# Nanobody design against a Micrococcales cupin domain protein

A binder at this site has to cover a surface rich in glutamate and aspartate, interspersed with aromatic and small nonpolar side chains. Carboxylates are costly to strip of water unless they receive polar partners, while the nonpolar patches call for a close fit. The target is an (S)-ureidoglycine aminohydrolase cupin domain-containing protein from Micrococcales, possibly just one domain of it, and the binder is a 114-residue nanobody (VHH). All structures here are models, and the binding effects are predicted from their interfaces, not measured.

Target sequence: MSAGGESAADEAAAVTGAGGVTGMQPGSVVHARGASLSHEPVEGWQKVSGEPTTAAHELGAFAGTEFGLWEMSAGSMLDVEADEVFLVIGGTATVEFLEPELPSIDLEPGSIVRLGEGMRTRWTVTGAPLRKLYVVEGGE

Starting nanobody: QVQLVESGGGLVQAGGSLRLSCAASGSYVRYNIMGWYRQAPGKQRELVAAIFGGDITYYADSVKGRFTLSRDNAKNTVYLQMNSLKPEDTAVYYCNVYRLQRYWGQGTQVTVSS

The predicted pose of the binder on its target:
């Protein structure tokens, strides 16, 4: 038995996973609002205004799905969507649907949204950062 | 963890052909965008070709008609057939896949001699 597992490293290990098994196991918890995410600038074809960045981190898989956290900083970007359901944890934004054309939606914490594979969208984050829990089709 | 395994680079004479492949493994059944970027010495990385959902493709003007992108969804693999290669095509070619975030291969060198 080791003395490990009582310090600040515990939460980081739970988020990243290690060894041959990745992701959350039954009984585990991640506190989504406080989790640290690594951002990267959006690609040139995505940038509409500002200097938006995004982050995504897989938390786990179950029942043929993958779930995790995604986040976008202030700014506006184009995106191509996965078949997905998401719940907004924090922030505010507007999503415009460019193809197919649908009425735009405004997001706030608690918003639940259904996206279709291949939808082309424009995201504008006004209350940064916008953070969401996503669920998508996973591997296998 | 998403892993990208690239192959098919190498040295070829101008006018020749190469076929790059990139197999994606890890968390996702499929990716919304799969494709290739390249970076020549002293230049910025540029998008060469990409395939989007609905099988919509993009090609940079410099490669249209010479390069063909295809994918095998069962293997989660994207291929870049490069024909009529020119010395200007010399670069490191990076596989790129996207679903929620970007994942990059380590790159494969393509060198086109005159």

Residues are numbered sequentially along each chain, without an antibody numbering scheme. Each mutant is built from and compared with the reference, the best design up to that point, which is initially the starting nanobody.

1. Valine in place of Gly53, in CDR2, gives a predicted gain. Glycine makes no steady contact, whereas valine rests against the target's Glu117, probably filling space that was empty. Nearby, the binder's Arg99 gives up its salt bridge to Glu117 for contacts with the target's Val136 and Glu137 backbone, and the binder's Ser27 loses a hydrogen bond to the target's Glu58. This mutant becomes the reference.

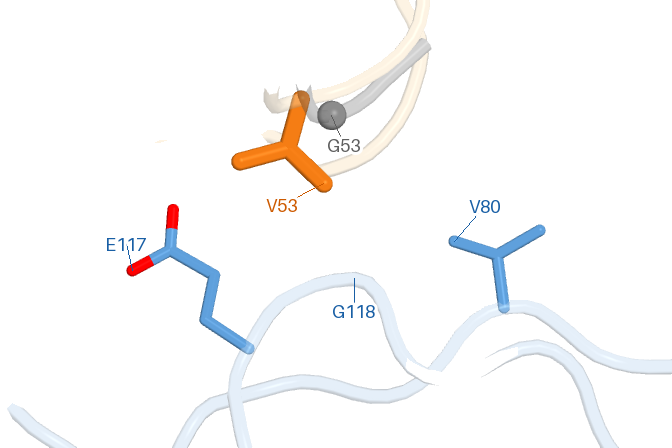
Valine (orange) in place of Gly53 (gray), with the target's Val80, Glu117 and Gly118 in blue. The close-ups each come from a single predicted structure, whose polar contacts are dashed; only those that persist from model to model count as bonds in the text.

2. Threonine in place of Asn32 in CDR1, together with asparagine in place of Arg102 in CDR3, is predicted to bind much more tightly. Threonine keeps the contact with the target's Ala82 but drops a hydrogen bond to its Glu81 backbone. Asn102 only grazes the target's Glu43, giving up arginine's salt bridge there and its hydrogen bond to Gln46. The binder's framework Arg45 pairs with Glu43 instead, which may compensate. Neither swap can be credited alone, and both pass into the reference.

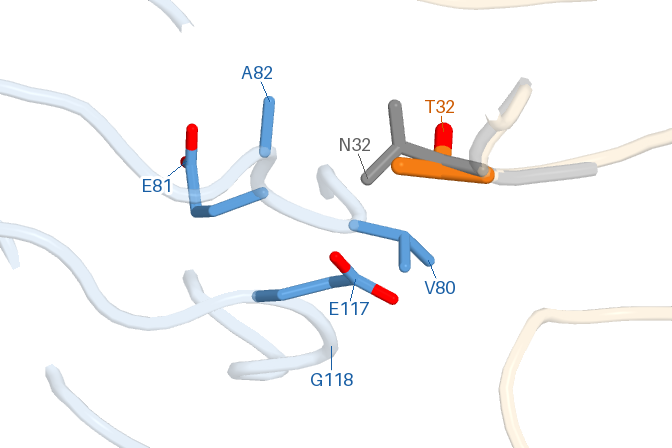
Threonine in place of Asn32, with the target's Val80, Glu81, Ala82, Glu117 and Gly118.

3. With threonine in place of Ser27 and phenylalanine in place of Val29, both in CDR1, predicted binding is essentially unchanged. Threonine lies against the target's Gly139 as serine does. Phenylalanine covers the target's Glu66, Gly138 and Gly139, where valine only brushes the glycines. The added contact, much of it with the chain's tail, seems to be worth little, and neither swap is kept.

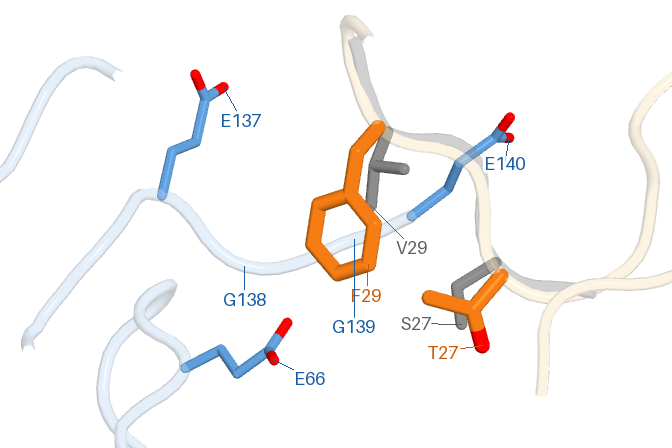
Threonine in place of Ser27 and phenylalanine in place of Val29, with the target's Glu66 and Glu137 through Glu140.

4. Lysine in place of Ile33, in CDR1, is predicted to boost binding. Both side chains lie against the target's Trp45, and lysine forms no salt bridge. The binder's Phe52 and Tyr98 now also reach Trp45, and its Thr32 gains a hydrogen bond to the target's Val80 backbone. A flexible, unbranched chain may let these neighbours settle closer, while a positive charge suits both an indole ring and an acidic surface. Lys33 joins the reference.

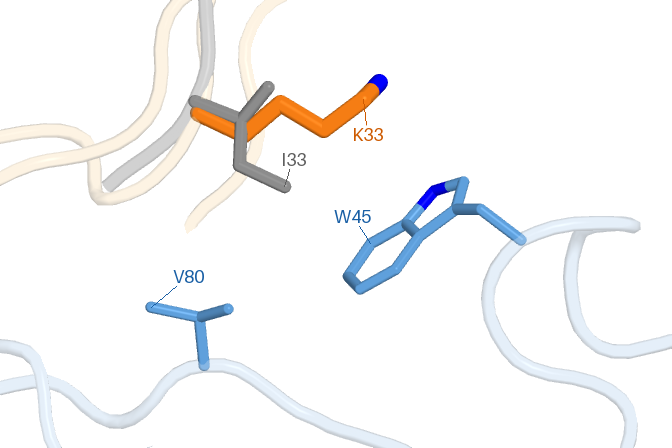
Lysine in place of Ile33, with the target's Trp45 and Val80.

5. Histidine in place of Leu100, in CDR3, makes no appreciable difference to predicted binding. Leucine sits against the target's Trp70, Tyr134 and Val136, with a backbone hydrogen bond to Trp70. Histidine keeps all of this except the Val136 contact and adds a hydrogen bond to the target's Glu84. The trade appears to be even, so leucine stays.

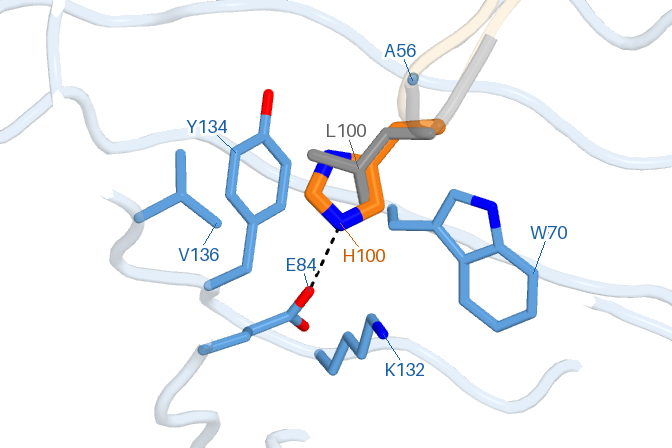
Histidine in place of Leu100, with the target's Ala56, Trp70, Glu84, Lys132, Tyr134 and Val136.

6. Tryptophan in place of Leu100 brings a large predicted loss. It retains all of leucine's contacts and also presses against the target's Glu84 and hydrogen-bonds to it, so the contacts alone do not explain the result. Since histidine makes a similar bond without penalty, the larger ring may crowd the pocket or shut water away from the carboxylate. The swap is dropped.

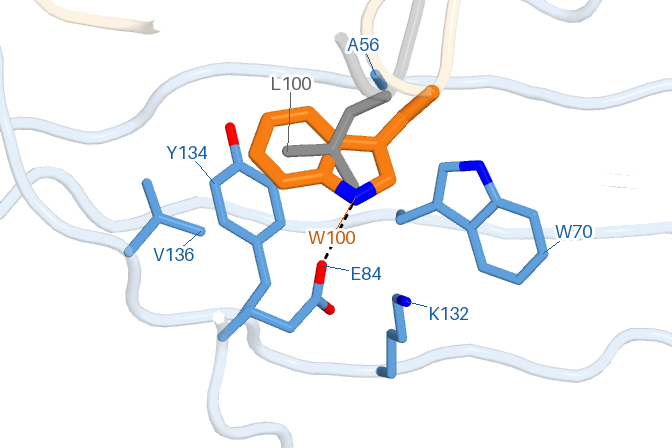
Tryptophan in place of Leu100, with the target's Ala56, Trp70, Glu84, Lys132, Tyr134 and Val136.

7. Isoleucine in place of Arg30, in CDR1, is predicted to diminish binding. Arginine forms salt bridges with the target's Glu117 and Glu137, while the short, uncharged isoleucine hardly reaches Glu117. Losing both charge pairs is the likely cause, and Arg30 is retained.

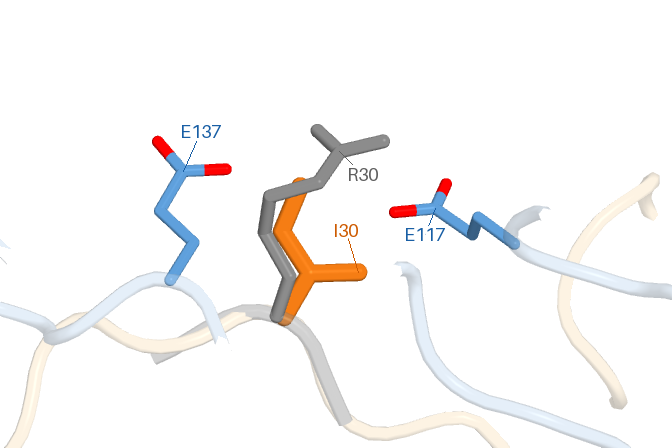
Isoleucine in place of Arg30, with the target's Glu117 and Glu137.

8. The mutant with arginine in place of Thr32 is predicted to bind far more weakly. Arginine preserves the hydrogen bond to the target's Val80 backbone and adds salt bridges to Asp79 and Glu84. However, the binder's Tyr98 loses its hydrogen bond to the target's Gln46 and its packing against Asp79, and the binder's Arg99 leaves the target's Ala82. The long side chain seems to displace CDR3 at a cost the new charge pairs cannot repay. Threonine stays.

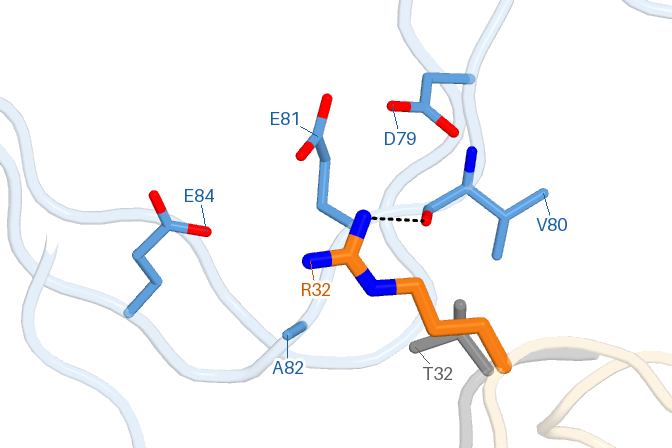
Arginine in place of Thr32, with the target's Asp79 through Ala82 and Glu84.

9. Asparagine in place of Tyr28 in CDR1, combined with lysine in place of Arg99 in CDR3, produces a steep predicted loss. Position 28 loses its backbone-to-backbone hydrogen bond with the target's Glu140. Lysine reproduces arginine's contacts with the target's Glu66, Val136 and Glu137, but misses Ala82. The binder's Arg30 also loses both salt bridges and its Thr32 the bond to the target's Val80, suggesting that CDR1 loosens broadly. Either swap could be responsible, and both are discarded.

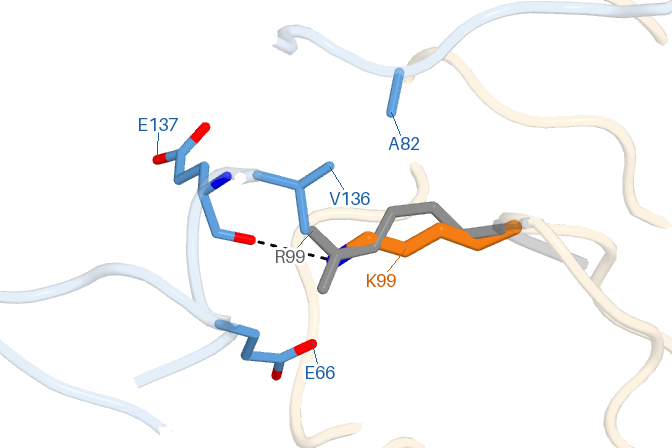
Lysine in place of Arg99, with the target's Glu66, Ala82, Val136 and Glu137.

10. Leucine in place of Asn102 is predicted to diminish binding sharply. It lies against the target's Glu43, which asparagine only skims. The binder's Lys33 gains a salt bridge to Glu43, but its Trp104 loses contact with that glutamate and its Tyr98 with the target's Trp45. A nonpolar group beside the carboxylate may be both costly to accommodate and disruptive to its neighbours. The reference keeps Asn102.

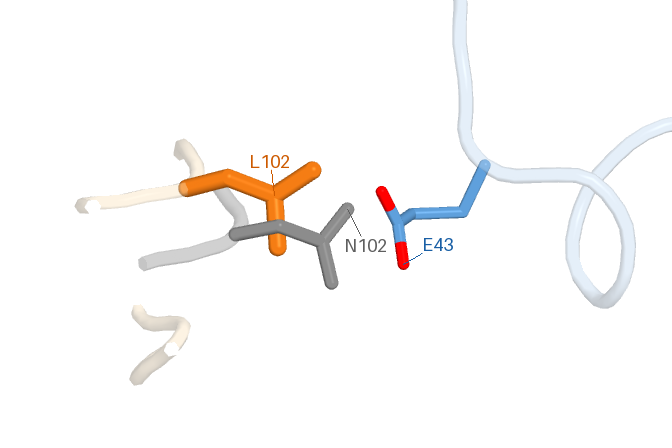
Leucine in place of Asn102, with the target's Glu43.

11. Proline in place of Tyr28, with isoleucine in place of Lys33, yields a predicted loss. Proline, which has no backbone NH to donate, lacks the bond to the target's Glu140. Isoleucine touches the target's Trp45 and Val80, but the binder's Thr32 loses its Val80 hydrogen bond and Ala82 contact, and its Tyr37 no longer hydrogen-bonds to the target's Glu43. Undoing the favourable swap of mutant 4 could account for the result, so proline's share is unknown. Neither is carried forward.

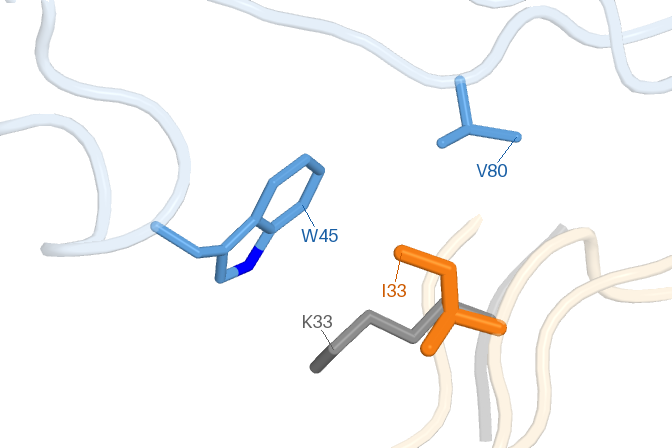
Isoleucine in place of Lys33, with the target's Trp45 and Val80.

12. Isoleucine in place of Leu100 leaves predicted binding about level. Only the contact with the target's Tyr134 survives, while those with Trp70 and Val136, including the backbone hydrogen bond, disappear. Taken with histidine and tryptophan, this suggests a pocket that forgives a looser fit more readily than extra bulk. The reference is unchanged.

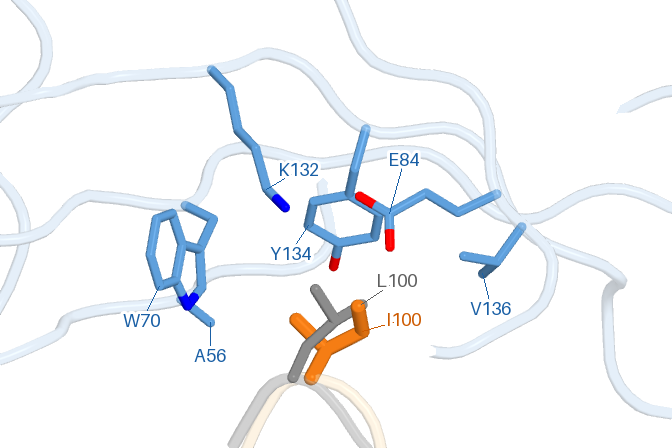
Isoleucine in place of Leu100, with the target's Ala56, Trp70, Glu84, Lys132, Tyr134 and Val136.

13. Methionine in place of Tyr98, in CDR3, causes a large predicted loss. Tyrosine lies against the target's Trp45 and Asp79 and hydrogen-bonds to Gln46 and Asp79. Methionine keeps only the Trp45 contact, and the binder's Thr32 also loses its bond to the target's Val80. The position appears to need the hydroxyl as well as a nonpolar body, and tyrosine remains.

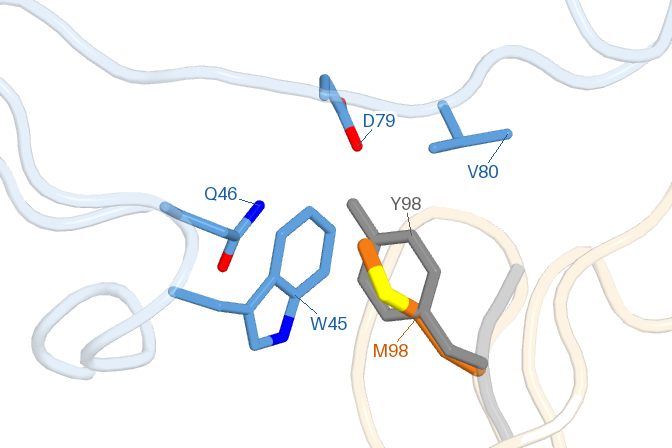
Methionine in place of Tyr98, with the target's Trp45, Gln46, Asp79 and Val80.

14. Glycine in place of Ser27 is roughly neutral for predicted binding. Serine's contact with the target's Gly139 fades to almost nothing, with no other change at the interface. This side chain probably contributes little, and the swap is not adopted.

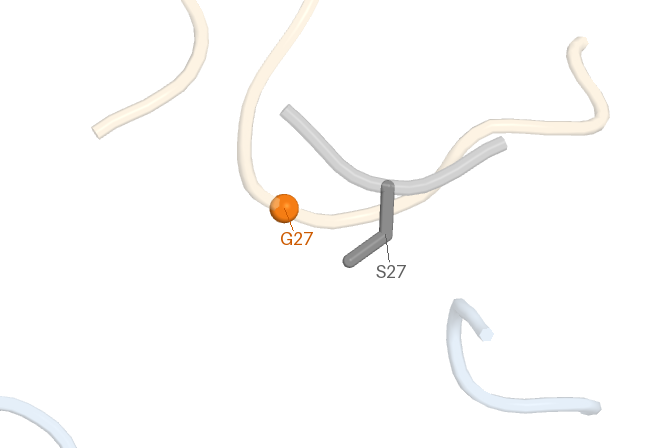
Glycine in place of Ser27, with the old binder laid onto the new pose and no target residue near enough to draw.

15. With isoleucine in place of Gln101, in CDR3, the nanobody is predicted to bind about as tightly as the reference. Isoleucine extends glutamine's contact with the target's Ala56 to Glu40 and Ala55. The binder's Asn102 gains hydrogen bonds to Glu40, while its Leu100 slips off the target's Val136. These changes may cancel, and glutamine is kept.

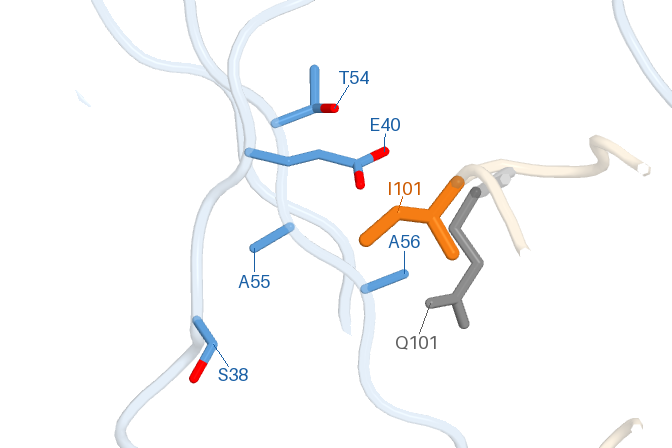
Isoleucine in place of Gln101, with the target's Ser38, Glu40, Thr54, Ala55 and Ala56.

16. Arginine in place of Tyr28 and arginine in place of Val53 are together predicted to diminish binding. Arg28 touches the target's Glu140 but lacks the backbone hydrogen bond. Arg53 lies against the target's Glu117 and Gly118 and forms a salt bridge with Glu117. That glutamate already has the binder's Arg30 as a partner in the reference, so a second may add little. The two effects cannot be separated, and both swaps are set aside.

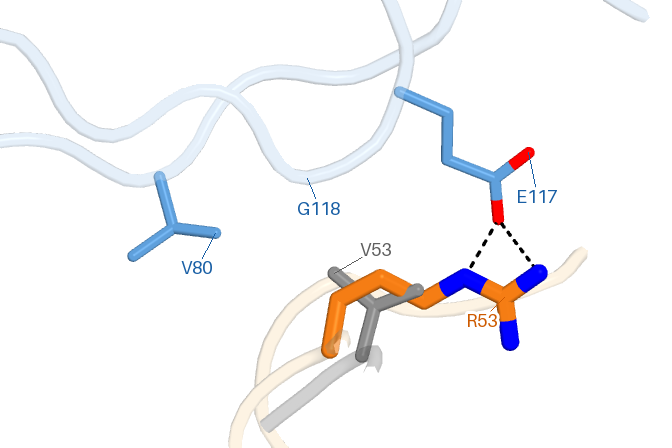
Arginine in place of Val53, with the target's Val80, Glu117 and Gly118.

17. Proline in place of Thr32, alongside tryptophan in place of Tyr98, is predicted to bind much more weakly. The complex cannot be modelled with confidence, so no new contacts can be assigned. Both swaps remove hydroxyl-bearing residues that hydrogen-bond to the target, at Val80 and at Gln46 and Asp79 respectively, and either might unseat the binder. Neither is kept.

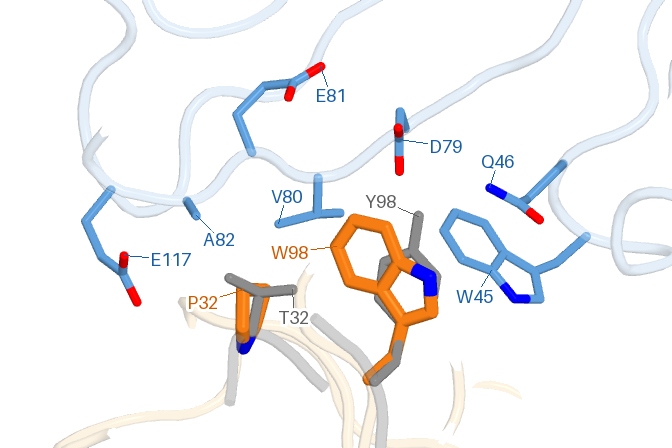
Proline in place of Thr32 and tryptophan in place of Tyr98, with the target's Trp45, Gln46, Asp79 through Ala82 and Glu117.

18. Asparagine in place of Tyr98 gives a severe predicted loss. Here too the binder has no reliable placement on the target. Asparagine can form hydrogen bonds, but is probably too short to reach the target's Gln46 and Asp79 while covering Trp45. Read with methionine, this suggests that tyrosine's ring and polar tip work together, and the reference keeps it.

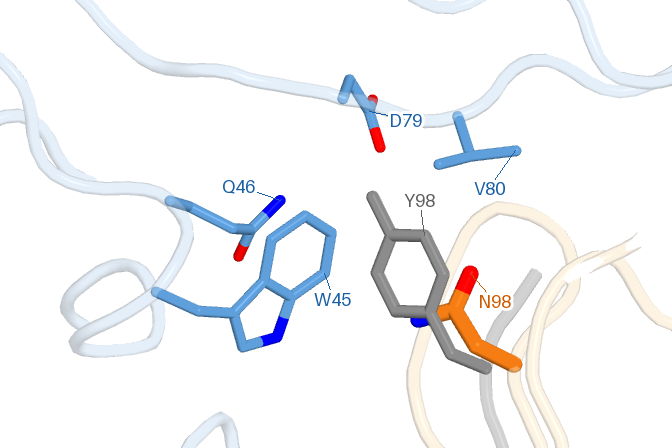
Asparagine in place of Tyr98, with the target's Trp45, Gln46, Asp79 and Val80.

The best design overall is mutant 4, which differs from the start by Thr32, Lys33, Val53 and Asn102. It is predicted to bind far more tightly than the starting nanobody, and its interface is modelled with confidence.

Final nanobody: QVQLVESGGGLVQAGGSLRLSCAASGSYVRYTKMGWYRQAPGKQRELVAAIFVGDITYYADSVKGRFTLSRDNAKNTVYLQMNSLKPEDTAVYYCNVYRLQNYWGQGTQVTVSS

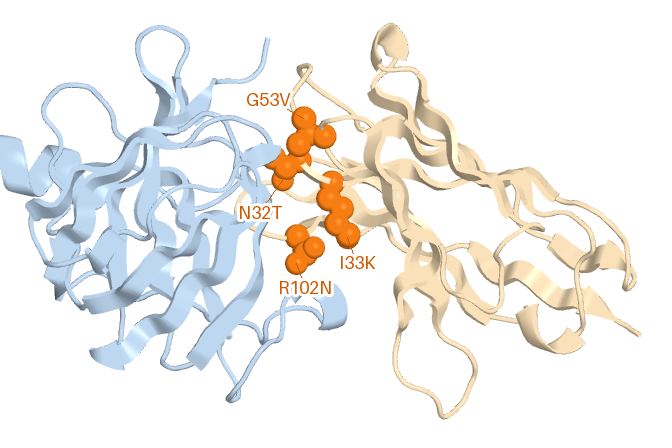
The whole final complex, with the target pale blue, the binder pale orange and side chains that differ from the start as orange spheres.

Against this target, the predictions favor a close-fitting cluster around its Trp45, Gln46, Asp79 and Val80. On the binder, that means tyrosine at 98 for packing and hydrogen bonding, a compact residue such as threonine at 32, and lysine over isoleucine at 33. They also favor arginine at 30 to span the target's Glu117 and Glu137, valine over glycine at 53, and asparagine over leucine at 102 beside the target's Glu43. Binder position 100 accepts a medium-sized side chain, whether leucine, isoleucine or histidine.

The binder's Tyr28 and Arg99 are sensible to retain, though they are only ever swapped alongside another residue. Positions 27, 29 and 101 appear tolerant. The predictions argue against excess bulk at 32 or 100, a nonpolar residue at 30 or 102, and replacing Tyr98. Even on so acidic a surface, an added salt bridge brings no predicted gain when it comes at the expense of the surrounding fit.